# Editing a minibinder against a cytochrome c domain-containing protein

The target is a cytochrome c domain-containing protein from Flavobacteriaceae: MKKLLSIFIVLILAGCKSDKKNDQENSATEKTALHNPEVQESFSRGAKIYNNFCATCHLSNGEGIENAFPPIAGSDWLTDKRTETIRAVKHGLKGPIEVNGIEYNSLMPAMGLSDQEVTDVLNYIFYAWDNNVEDPATLEEVKSVKE

The starting binder is: SRAEARKLVDQMKNQITGIYDNLRGHYRDAGPGNKKKRAHVEEELKDMLQLLDQFVKMFAKAFPEFKEELEDFKKEIYKKVKELKKEP

Predicted structure:
Amino acid sequence: MKKLLSIFIVLILAGCKSDKKNDQENSATEKTALHNPEVQESFSRGAKIYNNFCATCHLSNGEGIENAFPPIAGSDWLTDKRTETIRAVKHGLKGPIEVNGIEYNSLMPAMGLSDQEVTDVLNYIFYAWDNNVEDPATLEEVKSVKE
Amino acid sequence: SRAEARKLVDQMKNQITGIYDNLRGHYRDAGPGNKKKRAHVEEELKDMLQLLDQFVKMFAKAFPEFKEELEDFKKEIYKKVKELKKEP
């Protein structure tokens, strides 16, 4: 607890100096899934949802906070634990997890998002920064994932 | 800087408020006849309050000039949750 609090404080101050990562629109033009206009629109809506509901913990650059909140940028969950990723965004996440070989055990509450909002923010994180997941999220897929 | 701290505090408050607004809608939509759904939303509200407690503690330490505002915000959200649970 005390070590987590100290690390969070330092990372918040460092995060204050960090500008937004590269314009997501520029990254979108280089990624095949974003050539589909419906996916591009989902990505754009998802960026706003990310800033409102995710960035406080995972930061605008998606790198998270060491020993507190895992990265989404470069996360092995996006390829290896797709269903678990969808479930976490829909319903929250408790208990220990491993991301990129590092253990995390912080609370991620359910954000109360609709299935469409979940779909949109998933498409943002799937294609933001250096992420480029093979298949975009779909509303049908998101609806199918239960608690 | 103080301007950067202001933006981070506002972002945190907006996130908590957004979660609360969403969960309030779910609570009201379930209605008093759906006790299981309301109990589930109450658990989600509890998780949100735990996150709020962590944020207020961390932000007040990082930005002491905002401590009173942060504590007032925490009280406001706790009051909103308490009053929501009293609704029929």

All structures and binding effects described here are computed predictions, not experimental measurements.

## Gln11→Phe

What does Gln11→Phe do in the binder's first helix?

Predicted binding is much weaker than for the starting design. Gln11 grazes the target's Asn51, Ala55 and Thr56, while phenylalanine grazes only Thr56. A large aromatic ring may suit this mostly polar patch poorly, though such light contacts hardly explain the size of the drop.

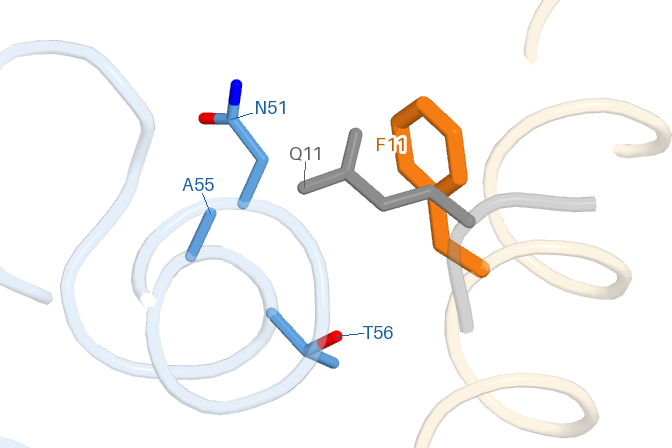
Gln11→Phe, with the old side chain in gray, the new one in orange, and target residues Asn51, Ala55 and Thr56 in blue. These views use one predicted model apiece and draw its polar contacts as dashes; some don't hold up in repeat predictions, and the text doesn't count them.

## Gln15→Phe + Asn22→Arg + Met58→Lys

How does the binder fare with Gln15→Phe + Asn22→Arg + Met58→Lys?

It is strongly disfavored by the calculation. Beforehand, Gln15 hydrogen-bonds to the target's Thr56 and Phe53 backbone, Asn22 to the backbone of target Met111, and Met58 rests on target Phe8. The variant has no reliable bound arrangement, so the loss cannot be traced to one edit.

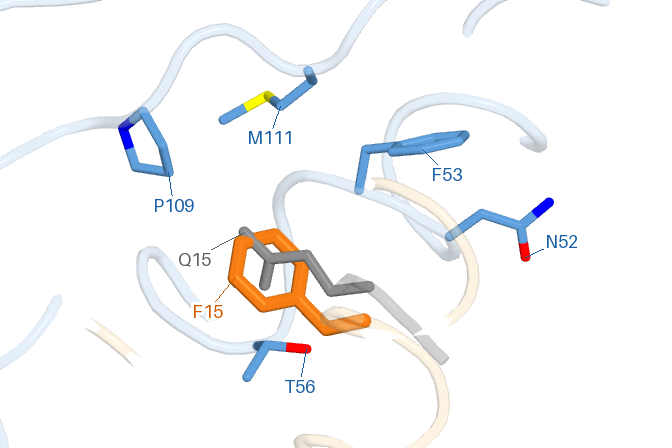
Gln15→Phe beside target residues Asn52, Phe53, Thr56, Pro109 and Met111.

## Gln11→Ile + Asp47→Glu + Phe55→Tyr

What follows from Gln11→Ile + Asp47→Glu + Phe55→Tyr?

The predicted effect is strongly negative. In the binder's second helix, Glu47 still lies against the target's Leu107 and Pro109 but lacks aspartate's salt bridge to target Lys94. Tyr55 keeps phenylalanine's contacts with target Thr56 and Cys57, and Ile11 only brushes that threonine. The longer acid may misplace its charge, but that edit is not tested alone.

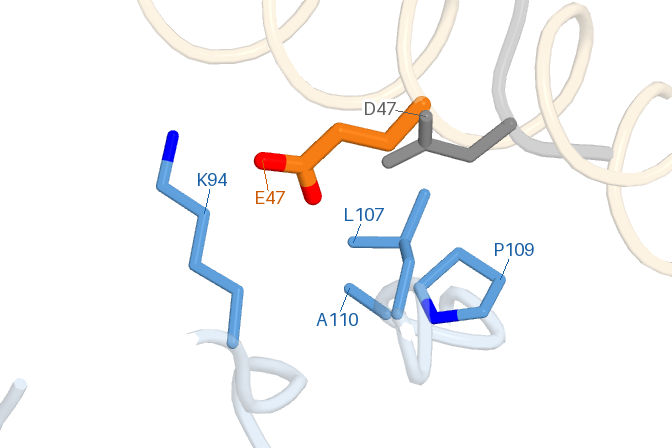
Asp47→Glu with the target's Lys94, Leu107, Pro109 and Ala110.

## Ile19→Trp

How does the first helix respond to Ile19→Trp?

This variant is expected to be a much weaker binder. Ile19 sits against the target's hydrophobic Phe53 and Met111, and with tryptophan the binder cannot be placed with confidence. The double ring is probably too large for that space.

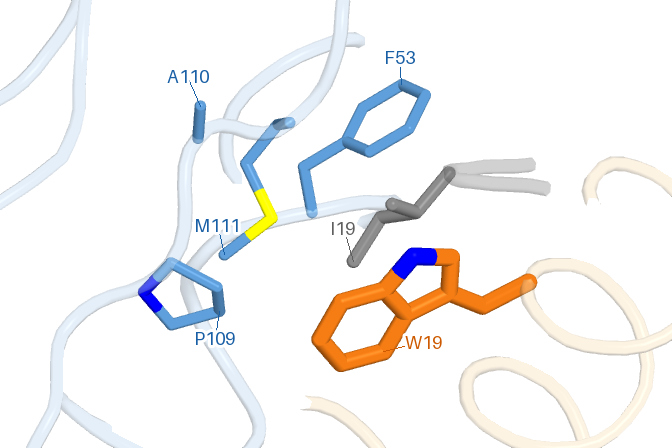
Ile19→Trp among target residues Phe53, Pro109, Ala110 and Met111.

## Leu23→Ile

What happens with Leu23→Ile, one turn further along?

Predicted binding is far weaker. Leu23 only skims the target's Gly112, yet the variant's position on the target becomes uncertain. The contacts do not explain this, though isoleucine's branch next to the backbone might disturb the helix or its packing.

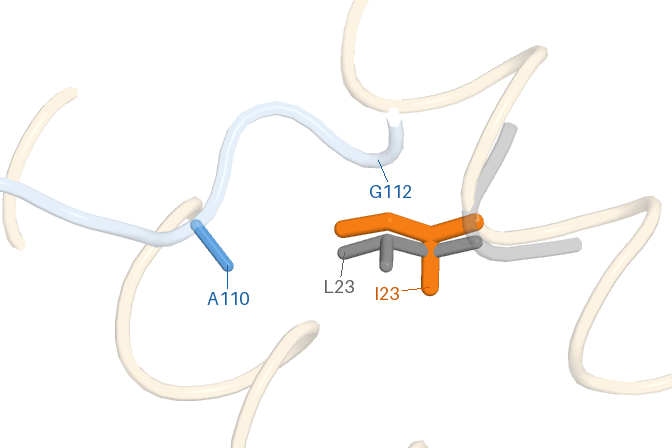
Leu23→Ile near the target's Ala110 and Gly112.

## Phe63→Trp

What is the effect of Phe63→Trp, in a binder loop?

The edit is heavily disfavored by the calculation. Phe63 leans on the target's Ile12, whereas tryptophan just reaches target Ile9. Elsewhere, binder Glu4 gains contact with target Leu13, and binder Glu44 comes close to target Glu147. Looser loop packing and repulsion between Glu44 and Glu147 may both contribute.

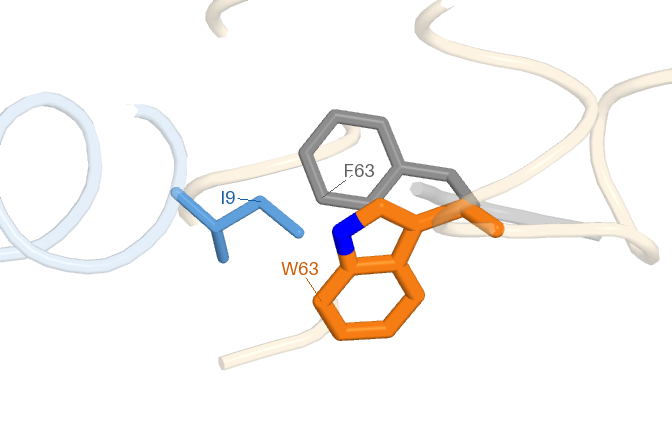
Phe63→Trp near target Ile9, with the old binder superimposed on the new pose.

## Gln15→Met + Phe59→His + Ala62→Lys

How does the binder fare with Gln15→Met + Phe59→His + Ala62→Lys?

It is expected to be a much stronger binder, and all three edits are carried forward in the best design so far. Met15 gives up glutamine's hydrogen bonds and lies against the target's Phe53 and Thr56. In the second helix, His59 loses phenylalanine's contact with target Phe8, and position 62 has no lasting target contact before or after. Binder Phe55 also gains contact with target Phe69.

A flexible, nonpolar methionine may fit the target's surface better than glutamine, but the credit belongs to the three edits together.

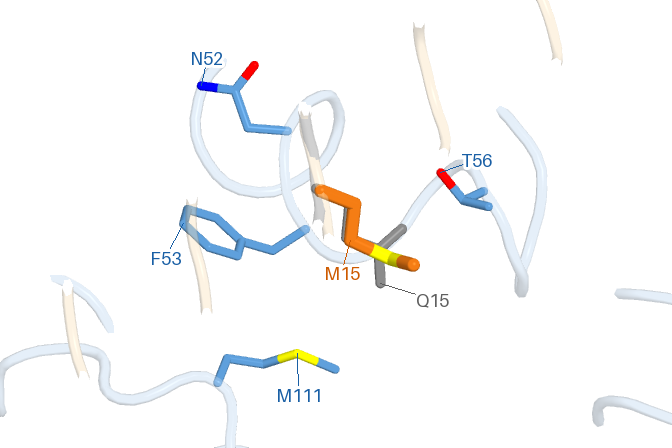
Gln15→Met beside target residues Asn52, Phe53, Thr56 and Met111.

## Met15→Trp + His40→Asn + Phe55→Met

What does Met15→Trp + His40→Asn + Phe55→Met do to this new design?

The predicted effect is large and negative. Before the edits, Met15 meets target Phe53 and Thr56, His40 hydrogen-bonds to target Glu147, and Phe55 covers target Thr56, Cys57 and Phe69. With all three changed, no dependable complex emerges to show which contacts survive.

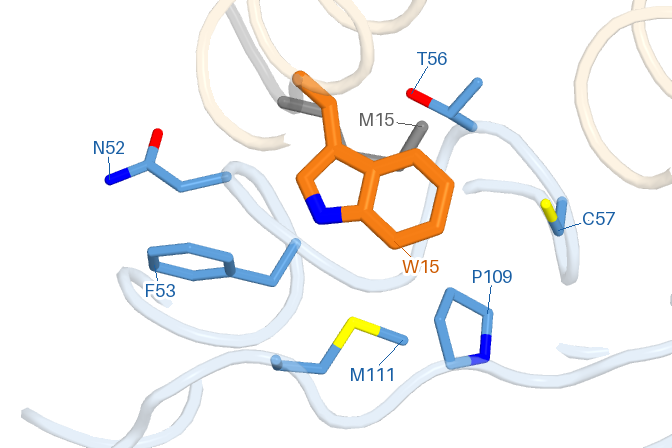
Met15→Trp with the target's Asn52, Phe53, Thr56, Cys57, Pro109 and Met111.

## Met15→Trp

And what does Met15→Trp do by itself?

Predicted binding is much weaker than for the best design so far. Tryptophan touches the target's Phe53 and hydrogen-bonds to its backbone, but loses methionine's contact with target Thr56. Fitting against both residues seems to matter more than adding a hydrogen bond. This edit could account for the previous trial's loss, although its two companions may also do harm.

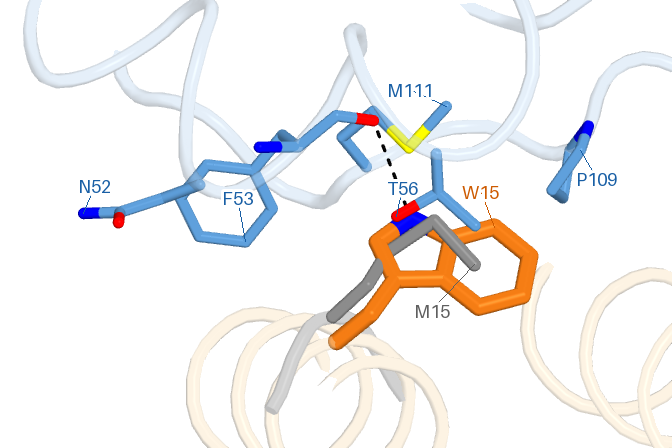
Met15→Trp alone, beside target Asn52, Phe53, Thr56, Pro109 and Met111.

## Gln11→Pro

How does the first helix respond to Gln11→Pro?

Predicted binding is about the same, and the edit is not kept. Of glutamine's faint contacts with the target's Asn51, Ala55 and Thr56, proline retains only the last. Proline often strains a helix, but here it appears tolerated, which suggests that glutamine contributes little in this design.

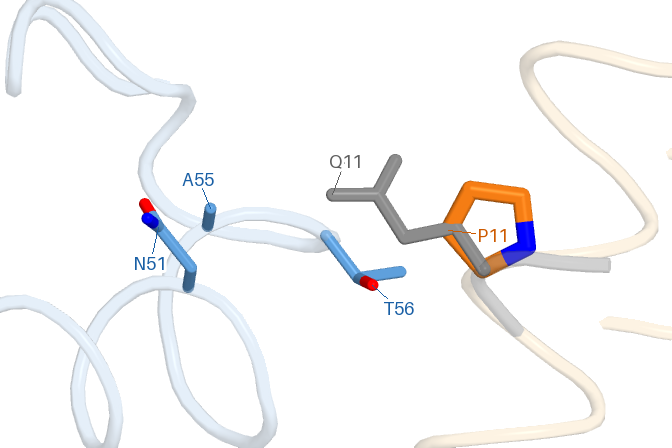
Gln11→Pro near target residues Asn51, Ala55 and Thr56.

## Leu51→Lys

What comes of Leu51→Lys in the second helix?

It is strongly disfavored by the calculation. Leu51 presses against the ring of the target's Pro109, and the lysine variant finds no convincing placement. A likely reason is the cost of putting a charge into a nonpolar contact.

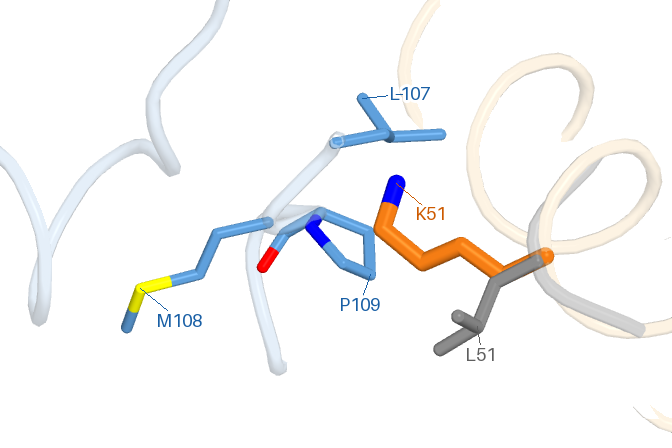
Leu51→Lys near target Leu107, Met108 and Pro109, with the variant overlaid on the earlier design's pose.

## Met15→Gln + Ile19→Leu + Asp47→Leu

Where does Met15→Gln + Ile19→Leu + Asp47→Leu lead?

The variant is expected to be a far weaker binder. Met15 and Ile19 share the target's Phe53 in the best design so far, and Asp47 pairs with target Lys94. Leucine cannot form that salt bridge, and the other edits may loosen the hydrophobic patch. The modelled complex is too uncertain to confirm either idea.

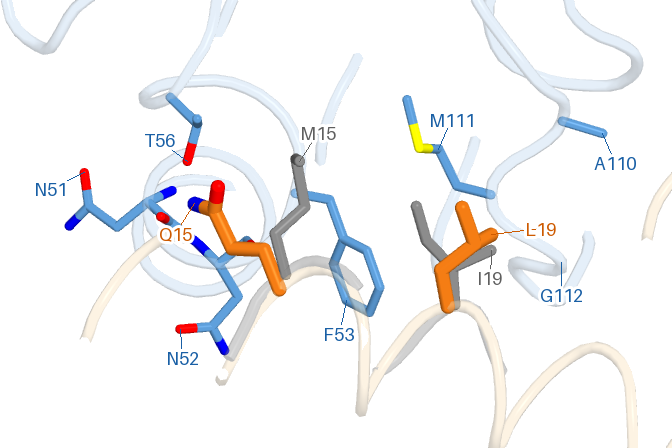
Met15→Gln + Ile19→Leu overlaid on the earlier design's pose, near target residues including Phe53, Thr56 and Met111.

## Leu23→His

What happens with Leu23→His?

The predicted effect is neutral, so leucine stays. Histidine rests on the target's Met111, whereas leucine only brushes target Gly112, but the new contact brings no evident gain. Neither residue branches next to the backbone as isoleucine does, so shape may matter more here than polarity, although isoleucine is tested only in the starting design.

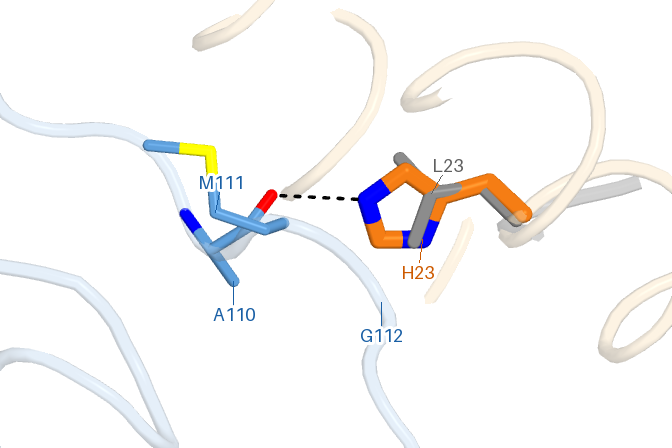
Leu23→His with the target's Ala110, Met111 and Gly112.

## Gly18→Ile

What does adding a side chain through Gly18→Ile do?

Predicted binding is much weaker. Gly18, in the first helix, scarcely reaches the target's Phe53, while isoleucine sits against both Asn52 and Phe53 of the target. These added contacts do not explain the loss. Possibly the extra bulk keeps the helix from settling closely.

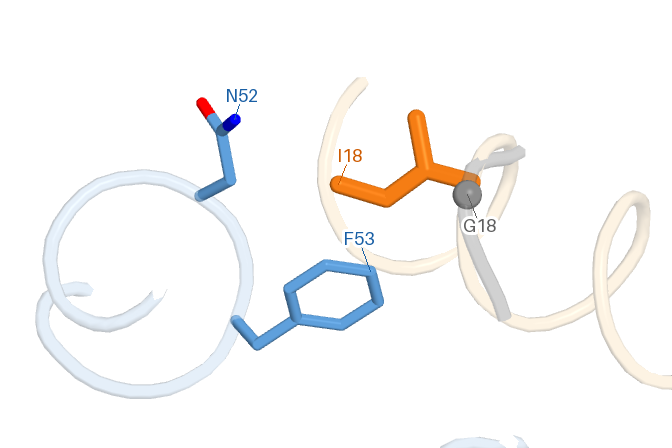
Gly18→Ile beside target residues Asn52 and Phe53.

## Gln11→Gly + Asn22→Thr + Glu44→Phe

How does Gln11→Gly + Asn22→Thr + Glu44→Phe compare with the best design so far?

The predicted effect is strongly negative, and the binder's placement becomes unreliable. Before the edits, Gln11 makes only light contacts, Asn22 hydrogen-bonds to the target's Met111 backbone and touches its Gly112, and Glu44 lies on target Ala110. Glycine could loosen the helix, threonine could miss the hydrogen bond, or phenylalanine could crowd the interface. The trial does not separate these.

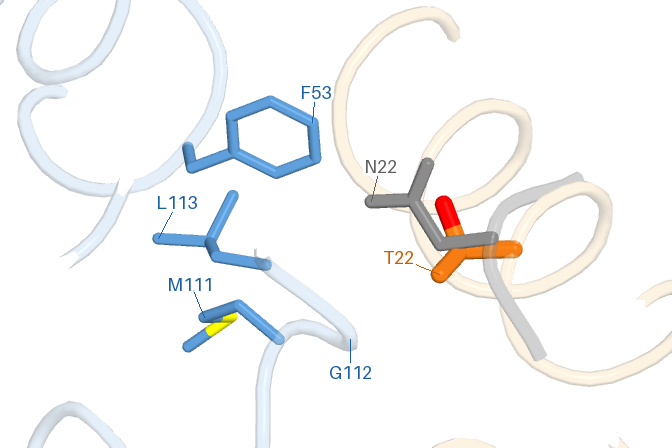
Asn22→Thr among the target's Phe53, Met111, Gly112 and Leu113.

## Phe55→Leu

What comes of Phe55→Leu in the second helix?

Predicted binding is stronger, and the edit joins the best design so far. Leucine keeps phenylalanine's contacts with the target's Thr56, Cys57 and Phe69, and the gains appear nearby. Binder Gln11 now hydrogen-bonds to the backbone of target Asn51, binder Met12 meets target Thr56, and binder Leu51 reaches target Cys57. The smaller hydrophobic side chain may let both helices sit more snugly.

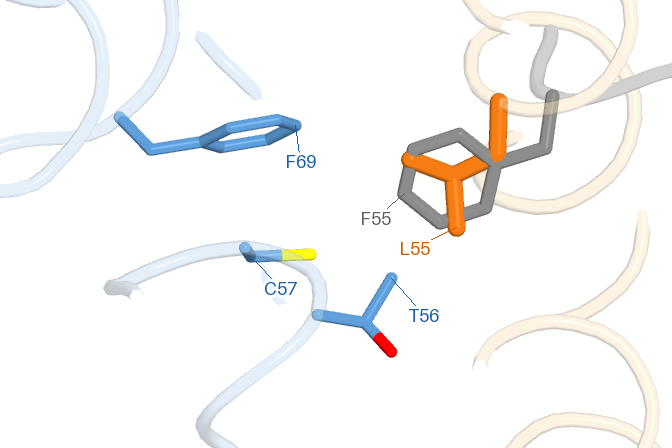
Phe55→Leu against target residues Thr56, Cys57 and Phe69.

## Ile19→Phe + Asp47→Leu + His59→Leu

What follows from Ile19→Phe + Asp47→Leu + His59→Leu?

The combination is heavily disfavored by the calculation and yields no trustworthy complex. It enlarges the side chain facing the target's Phe53 and Met111, removes the charge that pairs with target Lys94, and replaces a histidine that grazes target Thr56. Crowding and the lost salt bridge are plausible causes, though neither is isolated.

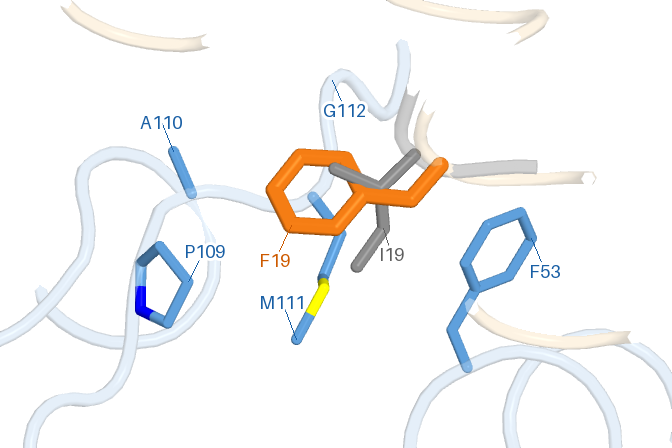
Ile19→Phe with the target's Phe53, Pro109, Ala110, Met111 and Gly112.

## Gln54→Leu

What is the effect of Gln54→Leu in the second helix?

Predicted binding is essentially unchanged, and glutamine stays. Both side chains rest on the target's Phe69, so glutamine may already supply all the packing that leucine offers.

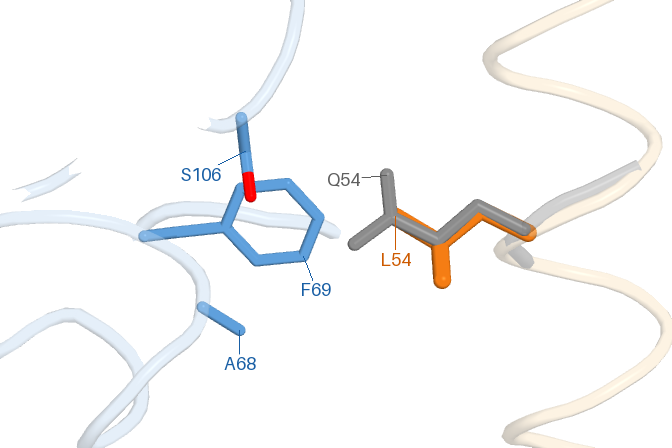
Gln54→Leu near target residues Ala68, Phe69 and Ser106.

## Gln15→Met + Phe55→Leu + Phe59→His + Ala62→Lys

Which design ranks highest overall?

The one carrying Gln15→Met + Phe55→Leu + Phe59→His + Ala62→Lys does. It is expected to be a much stronger binder than the starting design, and its interface is modelled with confidence.

Its sequence is: SRAEARKLVDQMKNMITGIYDNLRGHYRDAGPGNKKKRAHVEEELKDMLQLLDQLVKMHAKKFPEFKEELEDFKKEIYKKVKELKKEP

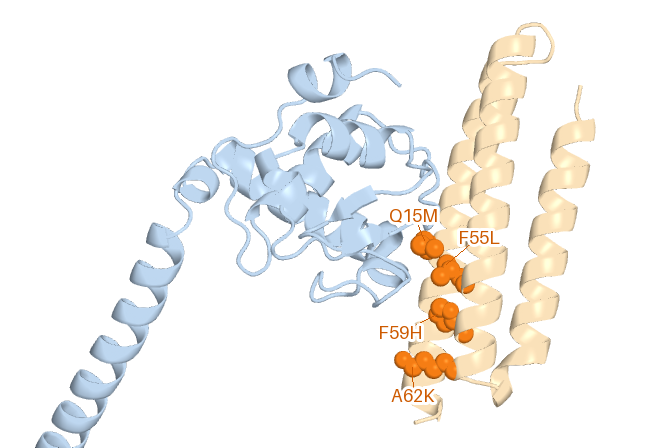
The final complex, with the target in pale blue, the binder in pale orange, and side chains that differ from the start as orange spheres.

What does this target want from a binder?

The predictions favor two helices presenting medium-sized nonpolar side chains. On the first, Met12, Met15 and Ile19 together cover the target's Phe53, Thr56 and Met111. On the second, Leu51, Leu55 and Met58 cover the target's Thr56, Cys57, Ile65, Phe69 and Pro109. Leucine at binder position 55 is favored over phenylalanine on its own, whereas the gain with Met15 is shared with His59 and Lys62.

Around this core, the favored designs keep three polar links: Asp47 to target Lys94, Asn22 to the backbone of target Met111, and His40 to target Glu147. These binder residues are changed only in combinations, so their individual worth is inferred.

The predictions argue against phenylalanine at binder position 11, tryptophan at 15, 19 or 63, isoleucine at 18 or 23, and lysine at 51. Pro11, His23 and Leu54 are tolerated where tested, without predicted benefit. Overall, the calculation favors a close fit with the polar links intact over added bulk.